Scientist: The target is a bacterial cupin type-2 domain-containing protein, and the site spans several strands and loops. The binder is an 86-residue helical minibinder.

The target sequence is: MKVIDYREVVPTAFPAPAAGTTGRVVLGKADGAVNFCMRVIEFAPDGETSLHSHPWEHEQFVHEGTGRVFIEDRWFDVGPGSVLFIPSGVTHQIKNTGKGSLVFVCLVPPFAPELL

The starting binder is: NRDELIIKLVSGMSRNEVIALVLKLKNKMSRLAKLRDKVEDAGLESKDGKRKYKEVLSRIKQTDHIVVLILMFVGDEEIILLYMPQ

Modelled complex:
Amino acid sequence: MKVIDYREVVPTAFPAPAAGTTGRVVLGKADGAVNFCMRVIEFAPDGETSLHSHPWEHEQFVHEGTGRVFIEDRWFDVGPGSVLFIPSGVTHQIKNTGKGSLVFVCLVPPFAPELL
Amino acid sequence: NRDELIIKLVSGMSRNEVIALVLKLKNKMSRLAKLRDKVEDAGLESKDGKRKYKEVLSRIKQTDHIVVLILMFVGDEEIILLYMPQ
């Protein structure tokens, strides 16, 4: 059983070039969560991911901030309340376009790596 | 086919050789992402702009496919996370 503020989880910084990006596994295998992993991903201003794909999907909810998400062949603007589905095998990249933090709740299937 | 040749090549590599290859391909993806941005900034309304954009997206898809193929064949979570920082 776990009821926490997500900020209580110590964040892991993403390696370069993903400057200013951190991740938190807020619910995962260590908690007995076996059906999916819940992460909270935080981008500082100008923070971004690499452009990549993988053989699992993302289900995402924007908690805070504004950004843009490249999915396959185009950009989508996102802000608080945005819901995203990024299909398995589809290239994507996330960029913070706001002046403050961009914060996503991100779900991945249990066979996906939780976080490095 | 090409995927079979890539798997055959990688199956003969050490762990450190696989890591070096994955990092080289990750760097190529970074350069392609910057090229995509440059083509977008130059404008996508002309035939030349649309053609260049389609070409860079094709190169992204091909390069990413190769990396993902290698990563799934090797099945090493630490190596996978070098490419997929989330």

How do they meet?

Colleague: Binder helices 2 and 3 lie against the target's loop residue L51 and strand residues F70, W75, Q93 and K95. Helix 3 continues past target S53, while helix 4 meets target H52, H54 and L116. All structures and binding effects here are computed, not measured. Each candidate is compared with the reference, the best design so far.

Scientist: What does A33L do in binder helix 2?

Colleague: It is predicted to destabilize the complex greatly. Alanine rests against target L51, whereas the leucine candidate cannot be placed reliably. Both side chains are nonpolar, so the likely problem is lack of room.

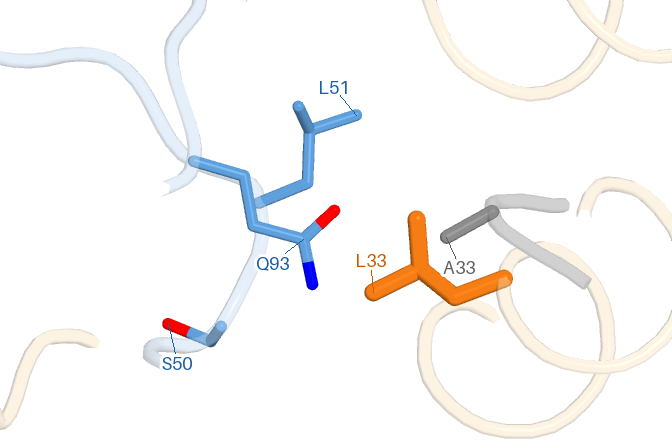
Binder change A33L beside target S50, L51 and Q93, with the old side chain gray, the new one orange and target residues blue. Only one of the repeated predictions is pictured each time, with dashes for its possible hydrogen bonds; the text counts only contacts that most of the models share.

Scientist: And A33Q, with E77D in helix 4?

Colleague: Predicted affinity decreases sharply. Glutamine touches target L51 and Q93 and hydrogen-bonds to the L51 backbone, but binder Y53 loses its bond to the backbone of target D73. Binder residue 77 only grazes the target in either form. The bulkier glutamine may shift the helices, though the two changes cannot be separated.

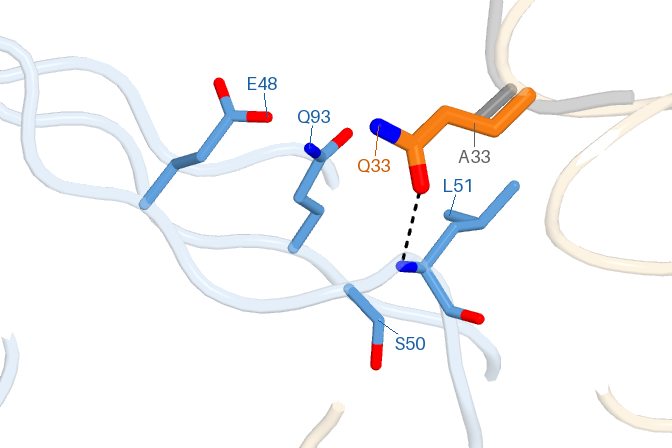
Binder change A33Q near target S50, L51 and Q93.

Scientist: How does D64Y fare in helix 3?

Colleague: The candidate is expected to be a much weaker binder. Aspartate hydrogen-bonds to the side chain and backbone of target S53. Tyrosine still touches target S53 and T91 but loses those bonds, and binder Y53 again loses its backbone bond. New contacts from binder V68 to target S53, H54 and P55 apparently cannot compensate.

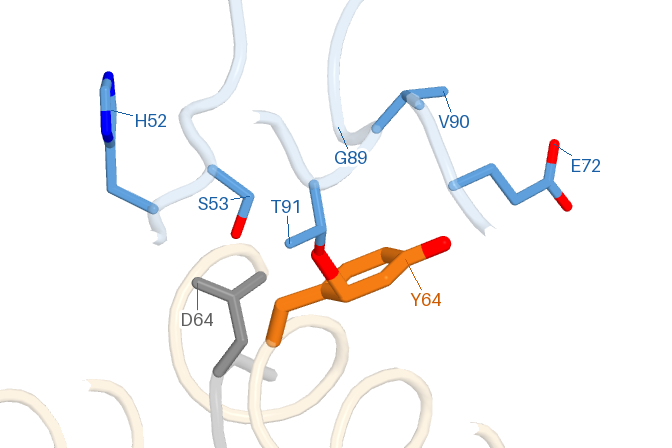
Binder change D64Y near target S53 and T91.

Scientist: What about L81N in helix 4?

Colleague: Predicted affinity is essentially unchanged, so the starting design remains the reference. Leucine contacts target P113 and L116, while the polar asparagine keeps only L116. The P113 contact therefore seems dispensable.

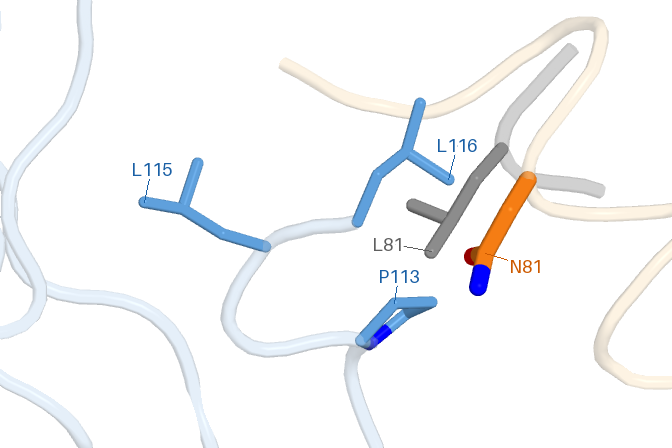
Binder change L81N near target P113, L115 and L116.

Scientist: Suppose L81F comes with M72S in helix 3?

Colleague: The calculation shows no real preference, and neither change is kept. Phenylalanine meets the same target residues as leucine, while the short serine gives up methionine's contact with target P55. Binder D64 gains a hydrogen bond to target T91 but loses packing against S53, and binder Y53 loses its backbone bond. These differences may be minor or may cancel.

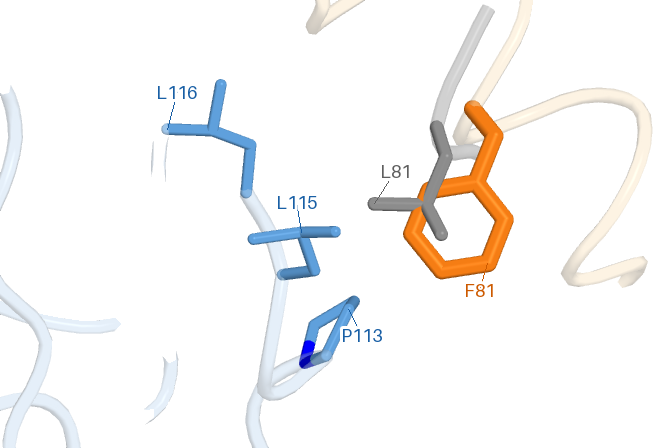
Binder change L81F beside target P113, L115 and L116.

Scientist: What happens with M84F in helix 4?

Colleague: It is predicted to stabilize the complex, and this candidate becomes the reference. Methionine touches target H52, H54 and W56; phenylalanine keeps the histidines and trades W56 for L116. Its flat, rigid ring plausibly suits the histidine rings better than a flexible chain does. Binder Q86 also reaches target L116, while binder L81 and Y83 lose contact with target P113 and H52, respectively.

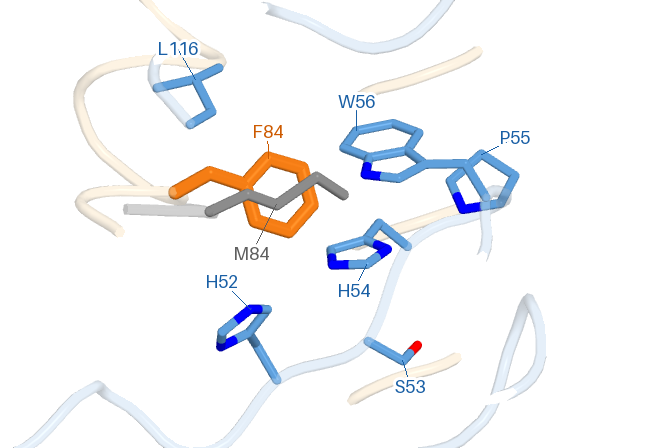
Binder change M84F among target H52, H54, W56 and L116.

Scientist: With F84 in place, what do A33I and E40R do in helix 2?

Colleague: They are strongly disfavored by the calculation, which finds no dependable binding arrangement. Branched isoleucine may crowd target L51. Arginine replaces a glutamate that hydrogen-bonds to target W75, and would bring positive charge near target R68. Either change could be responsible.

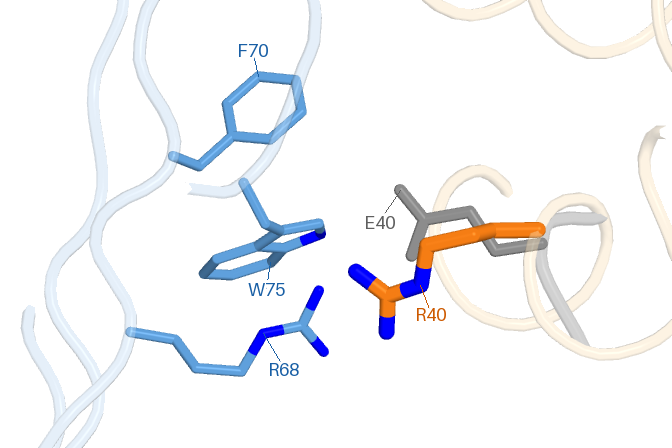
Binder change E40R, overlaid on the reference pose, near target R68, F70 and W75.

Scientist: And D37M, in the same helix?

Colleague: It is expected to reduce affinity greatly. Aspartate forms a salt bridge with target K95, which uncharged methionine cannot do. The candidate's placement is uncertain, but losing that charge pair is a reasonable explanation.

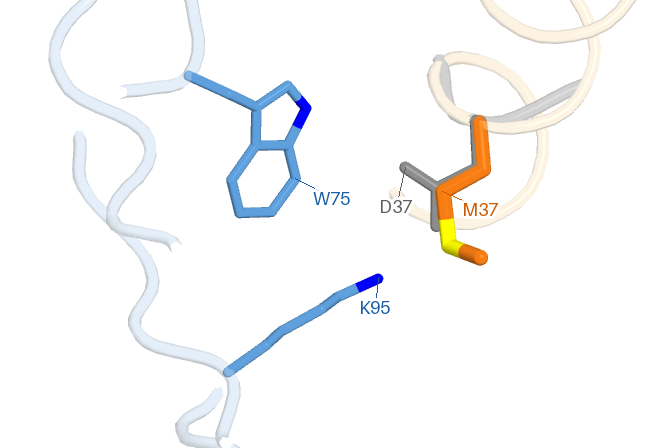
Binder change D37M, overlaid on the reference pose, near target W75 and K95.

Scientist: What does E40N do?

Colleague: Predicted affinity stays about level, and the reference keeps glutamate. The shorter asparagine loses the hydrogen bond to target W75 and makes no lasting contact, suggesting that this bond contributes little.

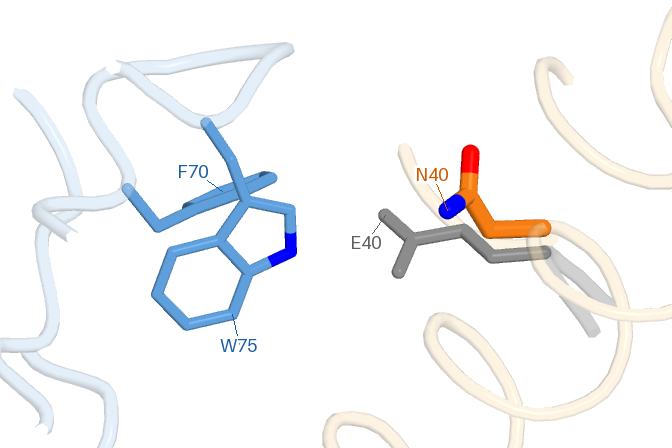
Binder change E40N near target F70 and W75.

Scientist: How about A33R together with F84Y?

Colleague: That candidate is expected to be a far weaker binder, with no trustworthy bound structure. Arginine puts a long, charged chain where alanine meets target L51, and tyrosine adds a hydroxyl to the ring beside target H52 and H54. Earlier results cast suspicion on arginine, but tyrosine's own effect is unknown.

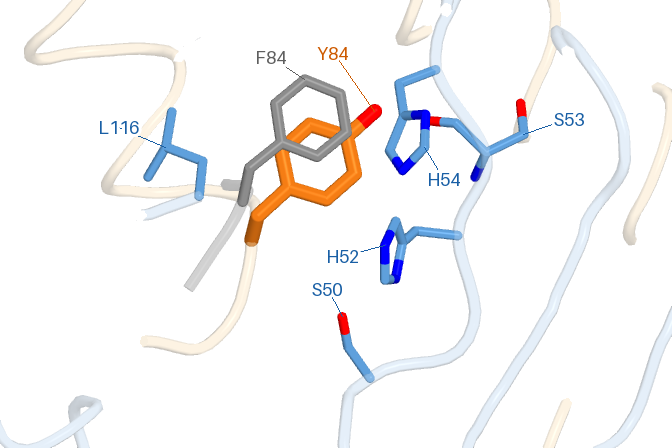
Binder change F84Y, overlaid on the reference pose, near target H52, H54 and L116.

Scientist: What is the result for D37H?

Colleague: Predicted affinity decreases steeply, and the binder's position is unresolved. Histidine is polar, but it lacks the negative charge that pairs with target K95. Hydrogen-bonding ability alone seems insufficient here.

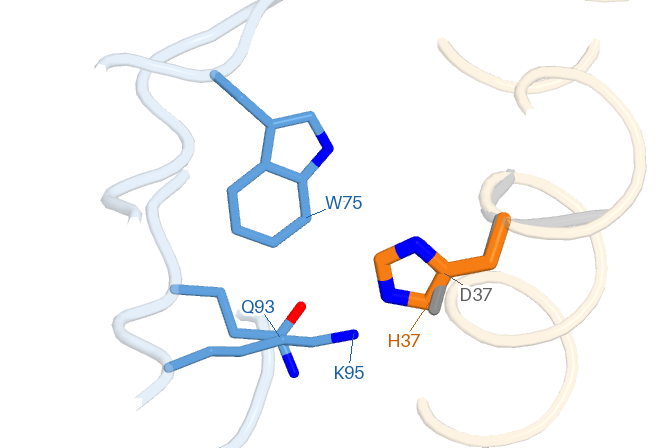
Binder change D37H, overlaid on the reference pose, near target W75, Q93 and K95.

Scientist: And D37N combined with D64N?

Colleague: The pair is predicted to destabilize the complex severely. Binder N37 only brushes target K95. Binder N64 still bonds to the target's S53 side chain, but its backbone partner switches from S53 to G89. Helix 4 gains contacts with target W56 and P113, while binder Q86 leaves target L116. Since asparagine is about aspartate's size, charge probably matters, though the loss cannot be assigned to either position.

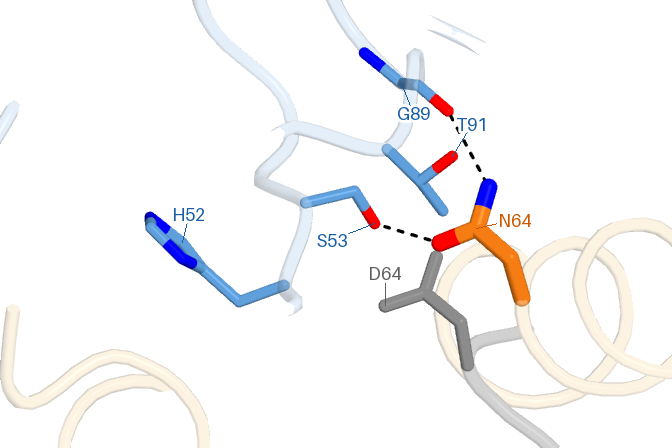
Binder change D64N near target S53, G89 and T91.

Scientist: What about R36H in helix 2?

Colleague: It is heavily disfavored by the calculation, and no convincing complex emerges. Arginine lies along target F70 and W75 and hydrogen-bonds to Q93, despite the like charge of target K95 nearby. Histidine is probably too short to do both jobs.

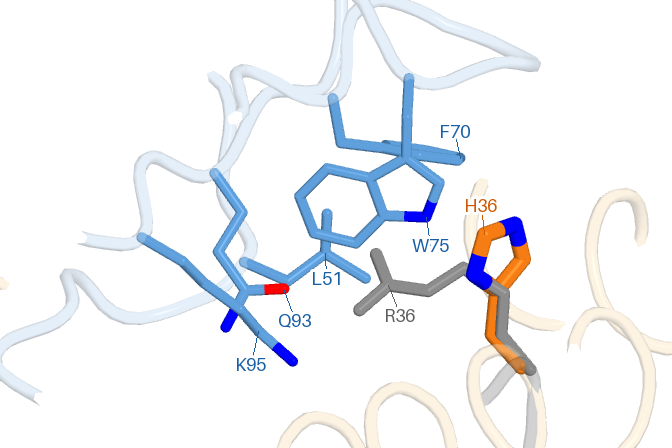
Binder change R36H, overlaid on the reference pose, near target F70, W75 and Q93.

Scientist: How do R36Y and F84H fare together?

Colleague: They are expected to reduce affinity sharply, again without a reliable placement. Tyrosine could meet the target's aromatic rings but may miss arginine's bond to target Q93. Histidine offers target H52, H54 and L116 a smaller, more polar ring than phenylalanine. Neither effect is isolated.

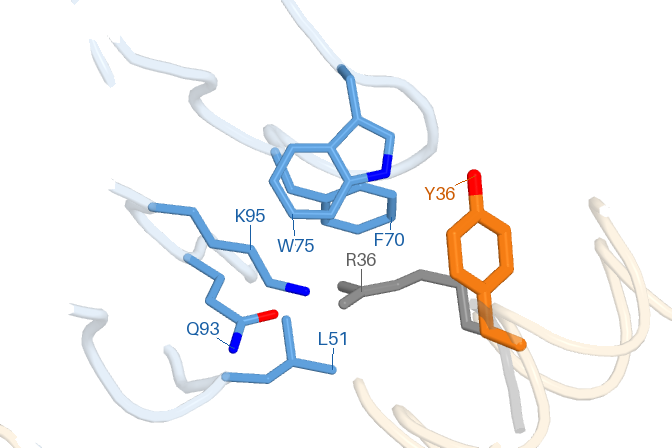
Binder change R36Y, overlaid on the reference pose, near target F70, W75 and Q93.

Scientist: What does I60R do in helix 3?

Colleague: Predicted affinity decreases greatly. Isoleucine nestles against target L51 and T91, while the arginine candidate has no well-defined fit. A long, charged side chain is probably hard to bury against that leucine.

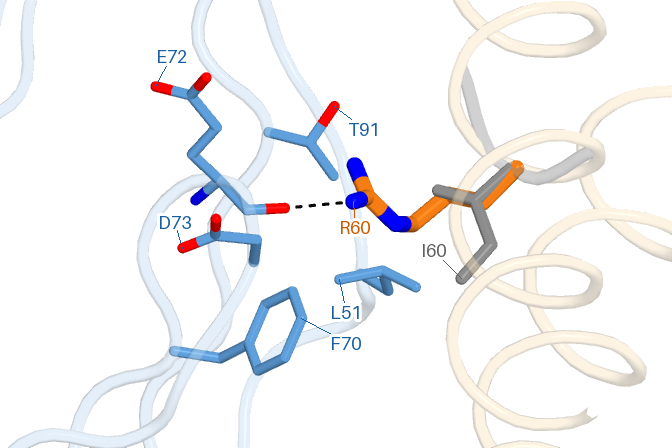
Binder change I60R near target L51, F70 and T91.

Scientist: And E40K?

Colleague: This candidate is expected to be a much weaker binder. Lysine touches target W75 without glutamate's hydrogen bond. Because asparagine loses that bond at no evident cost, the likelier cause is the added positive charge near target R68. That reading also fits the candidate containing E40R.

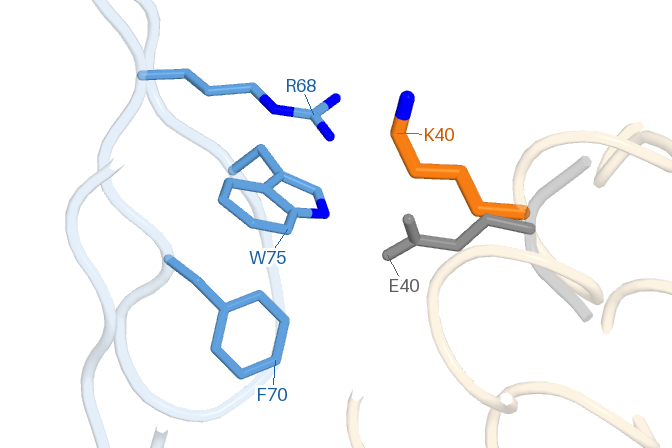
Binder change E40K near target R68, F70 and W75.

Scientist: What about Y53W in helix 3, with P85A in the binder's tail?

Colleague: Together they are expected to enhance affinity, and both enter the reference. Tryptophan keeps the hydrogen bond to the backbone of target D73, and its larger ring also reaches target F70. Alanine retains little of proline's contact with target P15. Elsewhere, binder E40 gains a salt bridge with target R68, and binder Q86 loses target L116. The added aromatic packing and charge pair could explain the gain, but neither change can be credited alone.

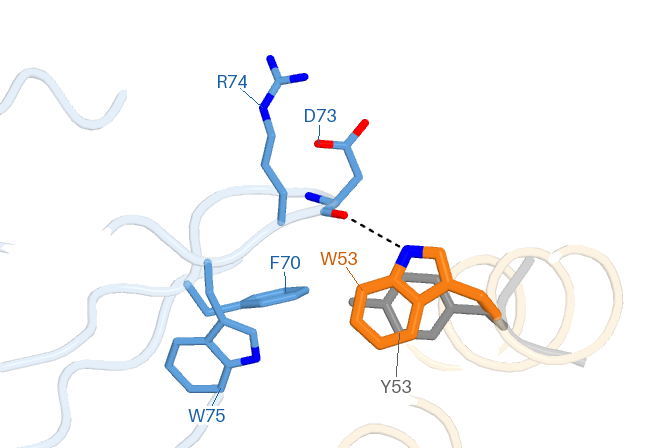
Binder change Y53W near target F70, D73 and W75.

Scientist: What does S30T do in helix 2?

Colleague: Predicted affinity is about the same, so the reference stands. Neither serine nor threonine makes sustained contact with the target, which fits an extra methyl group having little effect.

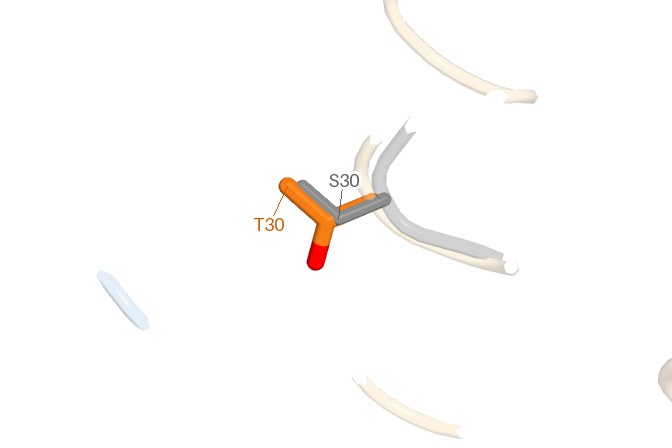
Binder change S30T, with no target residue close enough to be drawn.

Scientist: Which design comes out best overall?

Colleague: The one carrying M84F, Y53W and P85A. It is expected to be a much stronger binder than the starting design, and its interface is predicted with confidence.

Its sequence is: NRDELIIKLVSGMSRNEVIALVLKLKNKMSRLAKLRDKVEDAGLESKDGKRKWKEVLSRIKQTDHIVVLILMFVGDEEIILLYFAQ

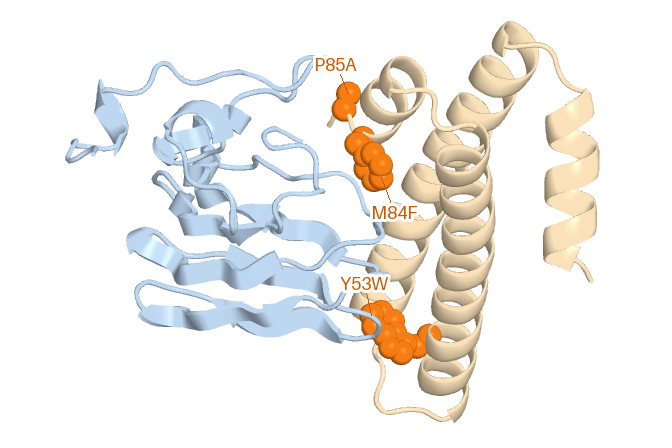
The whole final complex, with the target pale blue, the binder pale orange and side chains that differ from the start as orange spheres.

Scientist: So what does this target want from a binder?

Colleague: The predictions favor close, nonpolar packing around target L51, supplied by binder M29, a small A33 and I60. They also favor specific polar partners: binder R36 lying across target F70 and W75 to reach Q93, binder D37 pairing with target K95, and binder D64 hydrogen-bonding to target S53.

Aromatic rings appear useful on either side of that core. Phenylalanine at binder position 84, against target H52, H54 and L116, has the clearest support. Tryptophan at binder position 53, meeting target F70 and D73, is supported only together with P85A. Binder positions 30, 72 and 81 seem tolerant of the changes tried, and position 40 accepts glutamate or neutral asparagine.

The predictions argue against enlarging binder residue 33, replacing arginine 36, giving up the aspartates at 37 and 64, or placing positive charge at 40 or 60.